Changing a minibinder against a bacterial single-stranded DNA-binding protein

The target, a single-stranded DNA-binding protein from a Saprospiraceae bacterium: MVSFKNKVQLIGYIGQEVQLRKLNNGTSVATISLATNNSYKKANGEVVKTTDWHTLIAWGRTAELFHELTGKGKQVAICGQLRYNTYNDKNGKPQRTTQIFVQEFLVLSPADKHSSK

The starting design, a 92-residue minibinder: DDYFELSKEDKREVKDAIRDILENHIDEIDFDPENGYAQFLFDFKGRTYNASLERDRKADSGGRMSVLVALLNKKGRIVFARAFEVDIDDDD

Predicted complex (target, then binder):
């Protein structure tokens, strides 16, 4: 278990096909795009809906399971660590990348069944 | 748009550059003590990539450290991935 200093939990939907790569030593790495949906109501009763997109990275067996058990549109719960990189681009403008290193996940969507096809 | 695959030649150059960084600067990489995760920025031919790393402590042997590296472009897609073994305490 990670410390309370850097722990993130998200529940959301996978937005793109999981990208899986196998390394020369046989281990795997995956990137996952995860959408979290939010809504709130304004004082006038209007409902506002927003979506946040998160880049997840997983290694080893976790990466393989993500690719095998999930796909676009599946709902998952994840636990991991939040990491940032900051750099200046060629024009001197500051840029920031954010990633979540996945430690655990749980599939919340039902499994697809073959009988309907 | 920064997405594109690396050529075979570029992958070879990237591999050599990353190996050099690992062999000469491994002590400067801030691996998470619990999970073995790390990252750094990697510039190559005018583009900046996120190098996401995992140290595979179970694959360590004989004074060599095993480090897994994936380079991600700005869209979060992997354009290069490779395992490296790096000498840490011994002459070859």
């Amino acid at each position: 278990m990670v410390s309370f200093k850097n722990k993130v939990q998200l529940i959301g939907y996978i937005g793109q096909e999981v990208q899986l790569r196998k390394l020369n030593n046989g281990t795997s790495v995956a990137t996952i795009s995860l959408a979290t949906n939010n809504s709130y109501k304004k004082a006038n009763g209007e409902v506002v809906k927003t979506t946040d997109w998160h880049t997840l990275i997983a290694w080893g067996r976790t990466a393989e399971l993500f690719h095998e058990l999930t796909g676009k549109g599946k709902q998952v719960a994840i636990c991991g660590q939040l990491r940032y990189n900051t750099y200046n681009d060629k024009n001197g403008k500051p840029q920031r990348t954010t990633q979540i290193f996945v430690q655990e996940f749980l599939v919340l969507s039902p499994a697809d069944k073959h009988s309907s096809k | 748009d920064d997405y594109f695959e690396l050529s075979k030649e570029d992958k070879r150059e990237v591999k050599d550059a990353i190996r050099d960084i690992l062999e000469n600067h491994i002590d400067e990489i801030d691996f998470d003590p619990e999970n073995g995760y790390a990252q750094f920025l990697f510039d190559f031919k005018g583009r900046t990539y996120n190098a996401s790393l995992e140290r595979d402590r179970k694959a360590d042997s004989g004074g060599r450290m095993s480090v897994l590296v994936a380079l991600l472009n700005k869209k979060g897609r992997i354009v290069f991935a490779r395992a490296f073994e790096v000498d840490i305490d011994d002459d070859d």

The site lay mainly on the target's strands. It mixed hydrophobic and aromatic residues (L23, V29, W59, Y87, F101) with polar ones (Q19, T31, Q81, R83, N85, Q99), and took in a loop at N24 and N25. The binder met it with four strands and nearby loops. Nothing was assayed, so all structures and effects on binding are a model's predictions.

Each round altered the parent sequence, meaning the best design up to that point, and was compared with it.

Round 1. R77→H was expected to be a weaker binder than the parent sequence. In a binder loop, the long arginine had rested against the target's Q19, whereas histidine only grazed Q16 and Q19, perhaps for lack of reach. Hydrogen bonds from the binder's D32, N35 and Y37 also disappeared. Arginine stayed.

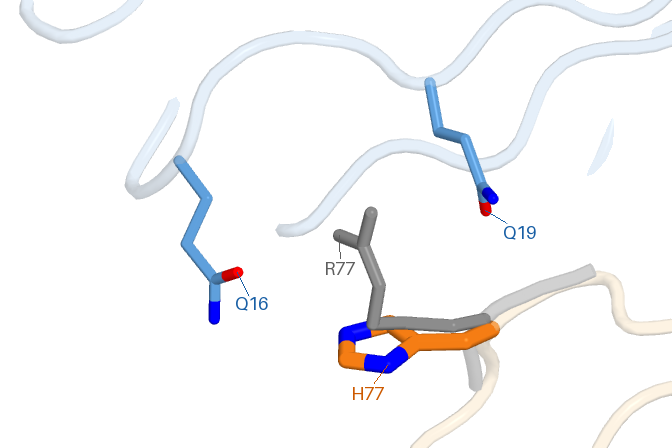
R77→H beside the target's Q16 and Q19, with the old side chain in gray, the new one in orange and target residues in blue. These views use one predicted model apiece and draw its polar contacts as dashes; the text goes by what most predictions agree on, which may be fewer bonds.

Round 2. E34→D + S52→I + A83→F was expected to be a much weaker binder and was dropped. No reliable complex could be modelled. The binder's E34 had only brushed the target's N-terminus, S52 had hydrogen-bonded to the target's Q99, and A83 had sat against its N24–N25 loop. Added bulk at 52 or 83 may have crowded the interface, but no single change could be blamed.

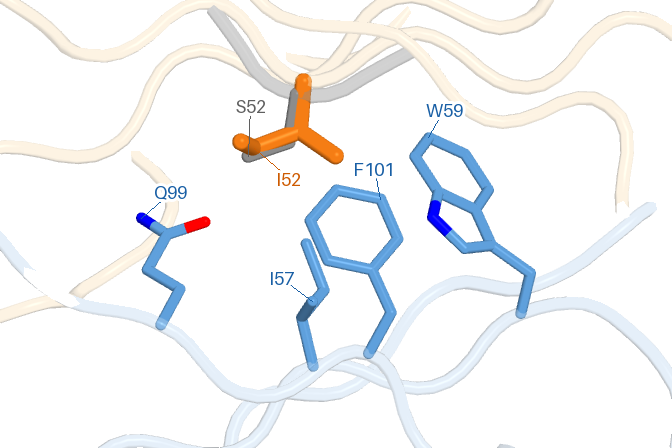
S52→I near the target's I57, W59, Q99 and F101, with the variant laid onto the earlier design's pose.

Round 3. With A83→T, a much weaker binder was expected, and the model found no dependable placement. Alanine, on the binder's fourth strand, had made a backbone hydrogen bond to the target's N24 while lying against N25. Such a close approach may leave little room for a branched side chain. Alanine was retained.

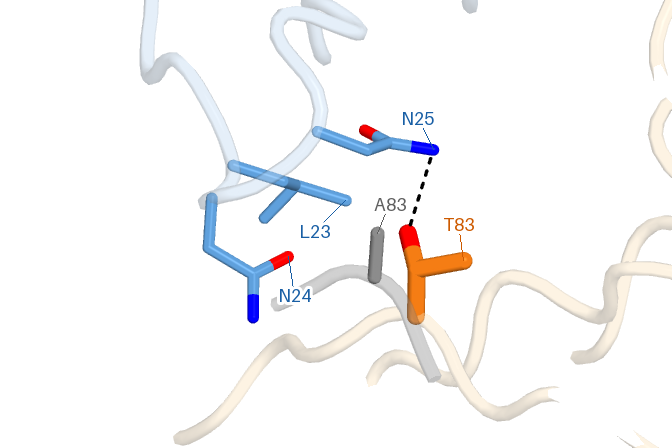
A83→T beside the target's L23, N24 and N25.

Round 4. Y37→W was expected to be a stronger binder and became the parent sequence. On the first strand, tyrosine had touched the target's W59 and F101 and hydrogen-bonded to the backbone of V102. Tryptophan lay against the target's R83 instead, and a broad indole ring generally suits arginine. The contacts explained the gain poorly, however, since the binder's D32 and N35 lost hydrogen bonds and its A70 left the target's V29.

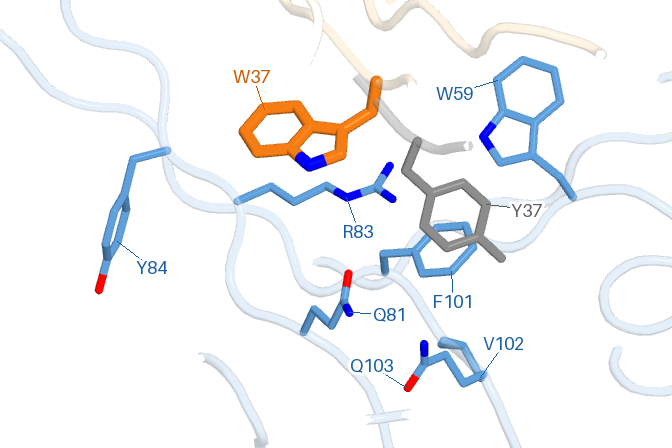
Y37→W among target residues including W59, Q81, R83 and F101.

Round 5. L72→R gave what was expected to be a far weaker binder. Leucine, on the third strand, had nestled against the target's T31, while arginine merely skimmed T31, T55 and Q99. The binder's I78 also lost its packing with the target's Q19. A long, charged side chain probably fitted badly where no acidic partner was on offer, and leucine remained.

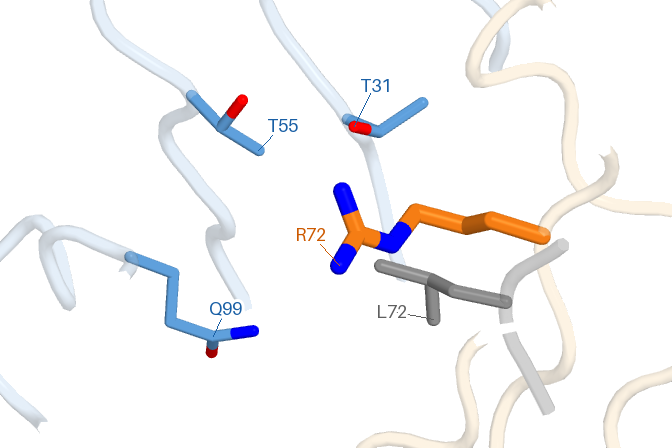
L72→R near the target's T31, T55 and Q99.

Round 6. D43→E was expected to be a stronger binder, and the change was carried forward. Neither acid, on the first strand, made lasting contact with the target, so any effect was presumably indirect. The binder's D30 gained a backbone hydrogen bond to the target's R83, and D32 bonded to and rested against the target's Q81, while W37 gave up its packing with R83. Glutamate generally tolerates strands better than aspartate, which may have steadied this region.

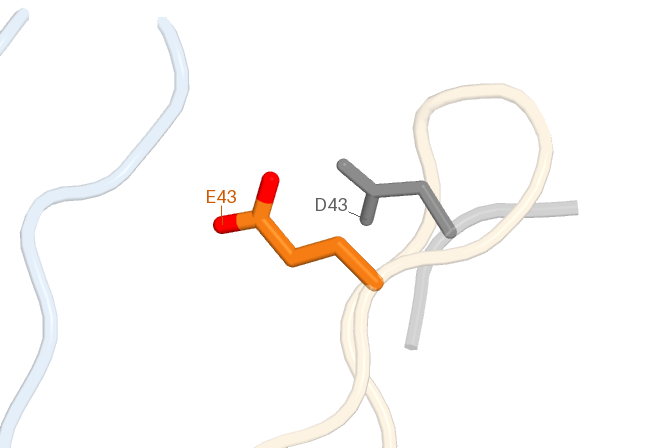
D43→E, with no target residue close enough to be drawn.

Round 7. D32→T was set aside, as it was expected to be a much weaker binder. The loop aspartate had both touched and hydrogen-bonded to the target's Q81, and threonine did neither. The binder's D30 and W37 lost their backbone bonds to the target's R83, although W37 leaned on that arginine again. The carboxylate, a good acceptor for a glutamine amide, seemed to help hold this edge of the interface.

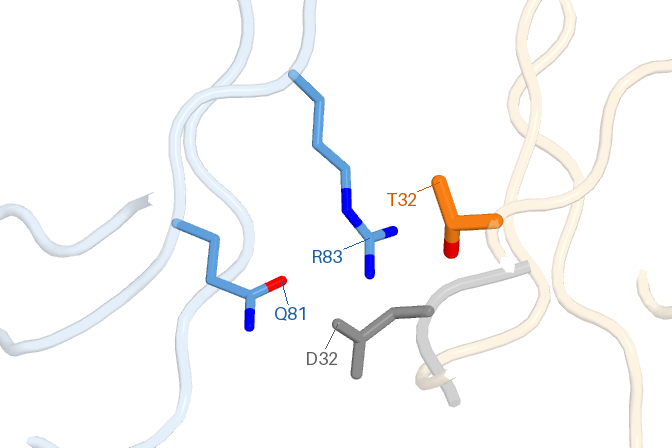
D32→T with the target's Q81 and R83.

Round 8. L68→N was expected to be about as strong a binder as the parent sequence, which stayed as it was. Leucine, on the third strand, had contacted the target's L23, T27 and W59. Asparagine kept L23 and W59 and exchanged T27 for a hydrogen bond to N25, which plausibly offset the loss of hydrophobic surface.

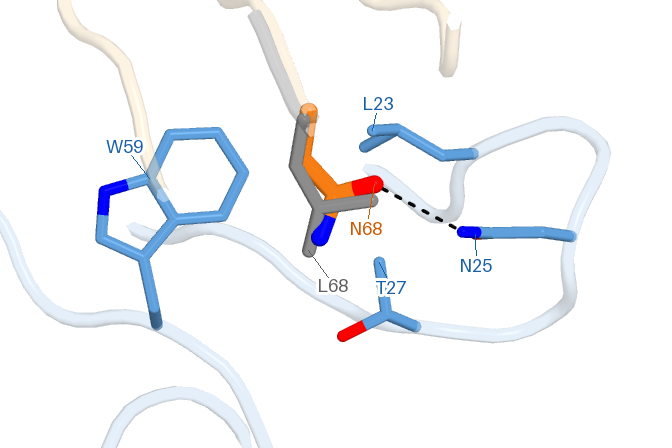
L68→N among the target's L23, N25, T27 and W59.

Round 9. For L68→I, the expectation was a far weaker binder, and it was not adopted. Isoleucine touched the same target residues as leucine, so local contacts did not explain the result. Farther off, the binder's D30 and W37 lost their backbone bonds to the target's R83. Unlike leucine and asparagine, isoleucine branches next to the backbone, which may have altered how the binder sat.

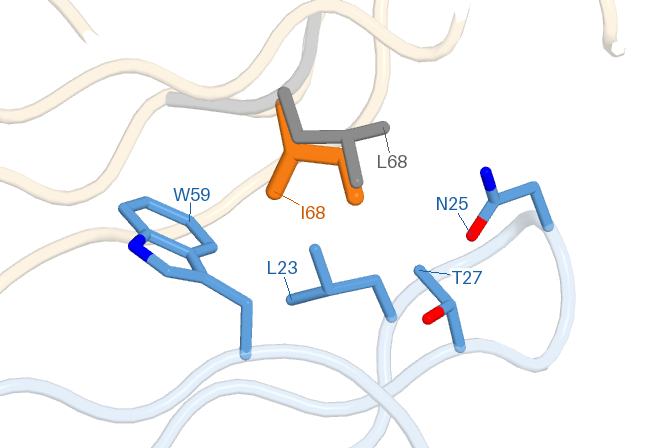
L68→I among the target's L23, N25, T27 and W59.

Round 10. A38→I was expected to be a much weaker binder. Alanine, on the first strand, had lightly touched the target's R83 and F101, and isoleucine found no regular partner. The binder's Q39 gained a hydrogen bond to the target's Q99, but D30 and D32 lost their hold on the target's R83 and Q81. The extra bulk may have displaced the adjoining loop, and alanine was kept.

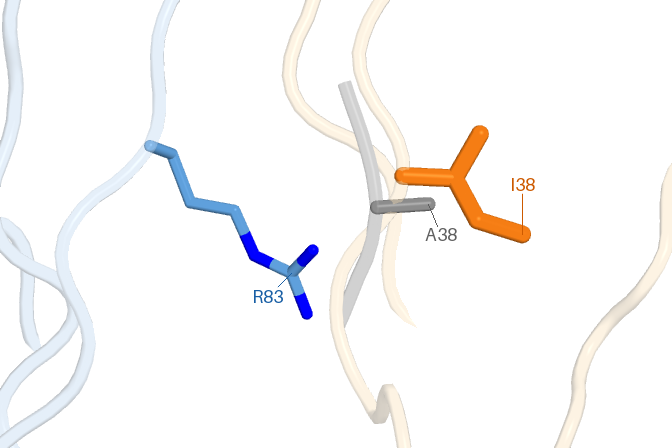
A38→I near the target's R83.

Round 11. A far weaker binder was expected from I78→G, and no trustworthy complex emerged. This loop isoleucine had spread across the target's Q19, R21, V29, A30 and T31, with backbone hydrogen bonds to Q19 and R21. Glycine removed the side chain and probably loosened that backbone too, suggesting that I78 was an anchor. It stayed in place.

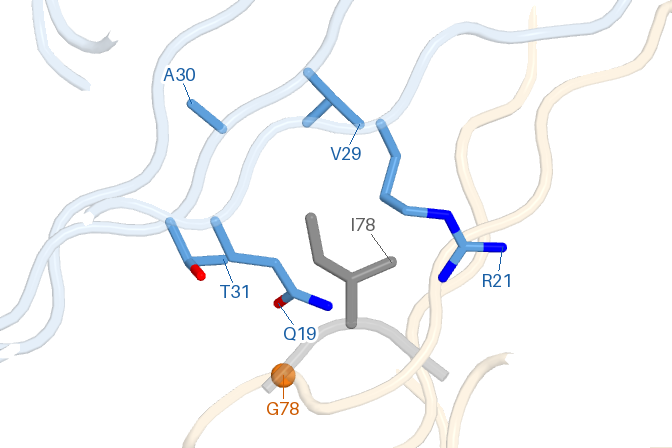
I78→G by the target's Q19, R21, V29, A30 and T31, with the variant laid onto the earlier design's pose.

Round 12. L72→F, expected to be a much weaker binder, was discarded. In this parent sequence leucine reached the target's T31 and I57, but phenylalanine kept only I57, and the binder's D30 and D32 lost their hydrogen bonds. Taken with the arginine result, this suggested a space fitted to leucine's size and shape, where being hydrophobic was not enough.

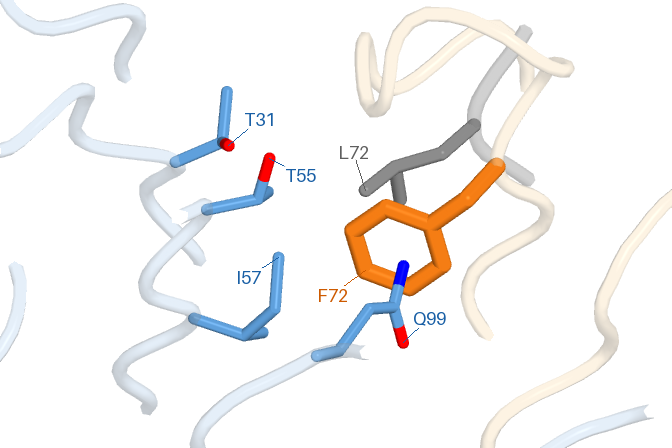
L72→F near the target's T31, T55, I57 and Q99.

Round 13. D32→Y was expected to be a far weaker binder. Tyrosine formed no persistent contact, and although the binder's N35 took over hydrogen bonding to the target's Q81, N50 lost its packing with the target's Q99. Neither a small nor a large hydroxyl-bearing residue had reproduced the aspartate's interaction, so D32 remained.

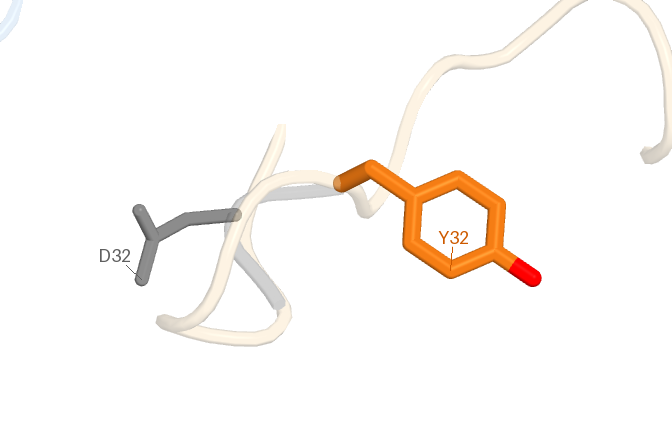
D32→Y, with the old binder laid onto the new pose and no target residue close enough to be drawn.

Round 14. A83→V produced a design expected to be a much weaker binder. Valine preserved both the backbone bond to the target's N24 and the contact with N25, so the contacts offered no explanation. It shares threonine's branched shape, however, which again pointed to limited room. Alanine stayed.

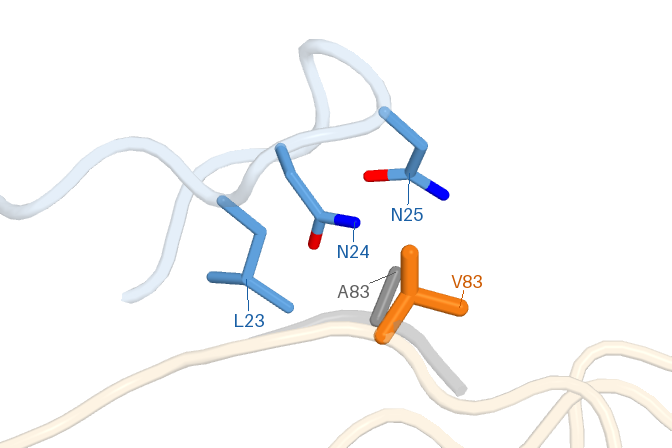
A83→V beside the target's L23, N24 and N25.

Round 15. Q39→S + S52→A + L68→N was expected to be a stronger binder and became the parent sequence. On the first strand, Q39 had lain against the target's R83 and N85 and bonded to the backbone of Y84, whereas serine bonded to N85 and touched F101. On the second, A52 gave up serine's bond to the target's Q99, kept F101 and added I57, a nonpolar setting suited to a methyl group. N68 again bonded to the target's N25. The two smaller side chains may have let the strands settle closer. L68→N alone had been neutral, but the gain could not be assigned to any one change.

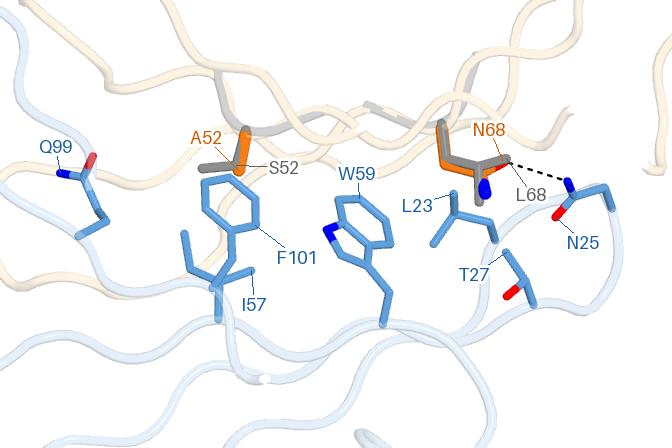
L68→N and S52→A among the target's L23, N25, T27, I57, W59, Q99 and F101.

Round 16. With A52→L, the design was expected to be neither a stronger nor a weaker binder, so alanine was kept. Leucine retained the target's I57 and F101 and also reached Q99. Meanwhile the binder's N50 lost its bond to Q99, and L72 lost contact with I57. The larger side chain apparently fitted, but at its neighbours' expense.

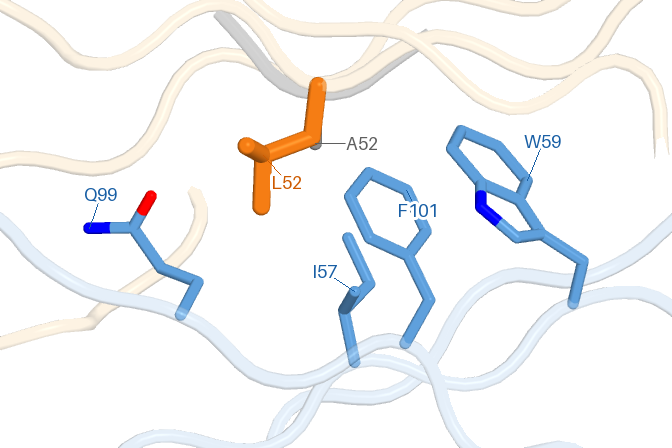
A52→L among the target's I57, W59, Q99 and F101.

Round 17. E54→P was expected to be a far weaker binder and was not taken forward. Glutamate, on the second strand, had lain against the target's W59. Proline lost that contact and the binder shifted, breaking the salt bridge from its E5 to the target's R21 and the hydrogen bonds from its D30 and D32. Proline lacks a backbone NH and probably distorted the strand.

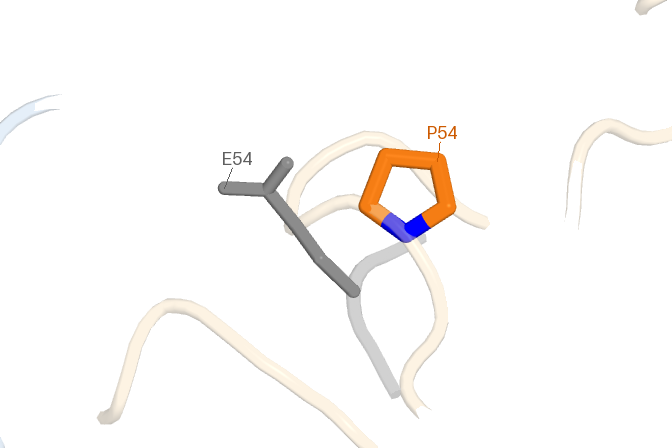
E54→P, with the old binder laid onto the new pose and no target residue close enough to be drawn.

The best design overall came from round 15 and carried Y37→W + Q39→S + D43→E + S52→A + L68→N. It was expected to be a much stronger binder than the starting design, and its interface was modelled with confidence.

Its sequence: DDYFELSKEDKREVKDAIRDILENHIDEIDFDPENGWASFLFEFKGRTYNAALERDRKADSGGRMSVNVALLNKKGRIVFARAFEVDIDDDD

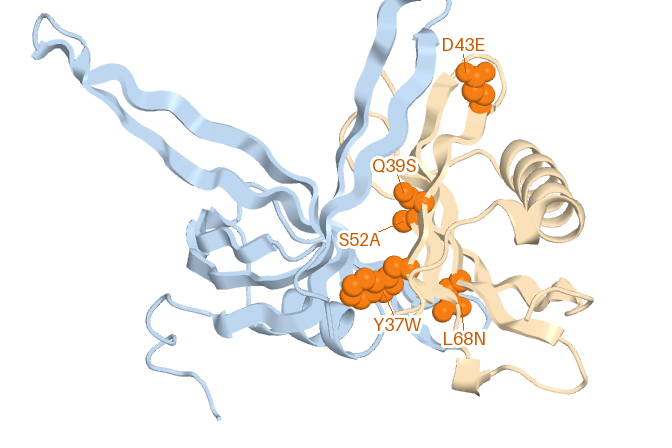
The whole final complex, with the target in pale blue, the binder in pale orange and the side chains that differ from the start as orange spheres.

Against this target, the predictions favored a close fit supported by hydrogen bonds at the edges. On one side, they favored isoleucine at binder position 78 over the target's Q19, R21 and V29–T31, with arginine at 77 and leucine at 72. Alanine was preferred at 83, where the binder's backbone met the target's N24. On the other side, they favored aspartate at 32 for the target's Q81 and tryptophan at 37, which finally lay against the target's Q81 and F101–Q103. The binder's acidic E5 and D30 paired with the target's R21 and R83.

Between these edges, the favored combination placed serine at binder position 39 and alanine or leucine at 52, both facing the target's F101. Leucine or asparagine served at 68, beside the target's L23 and W59, and glutamate was preferred to aspartate at 43, away from the target.

The predictions argued against branching next to the backbone at 38, 68 and 83, larger residues at 72, glycine at 78 and proline at 54. They also favored preserving the bonds to the target's Q81 and R83, which often vanished in designs expected to be weaker binders, even when the change lay elsewhere.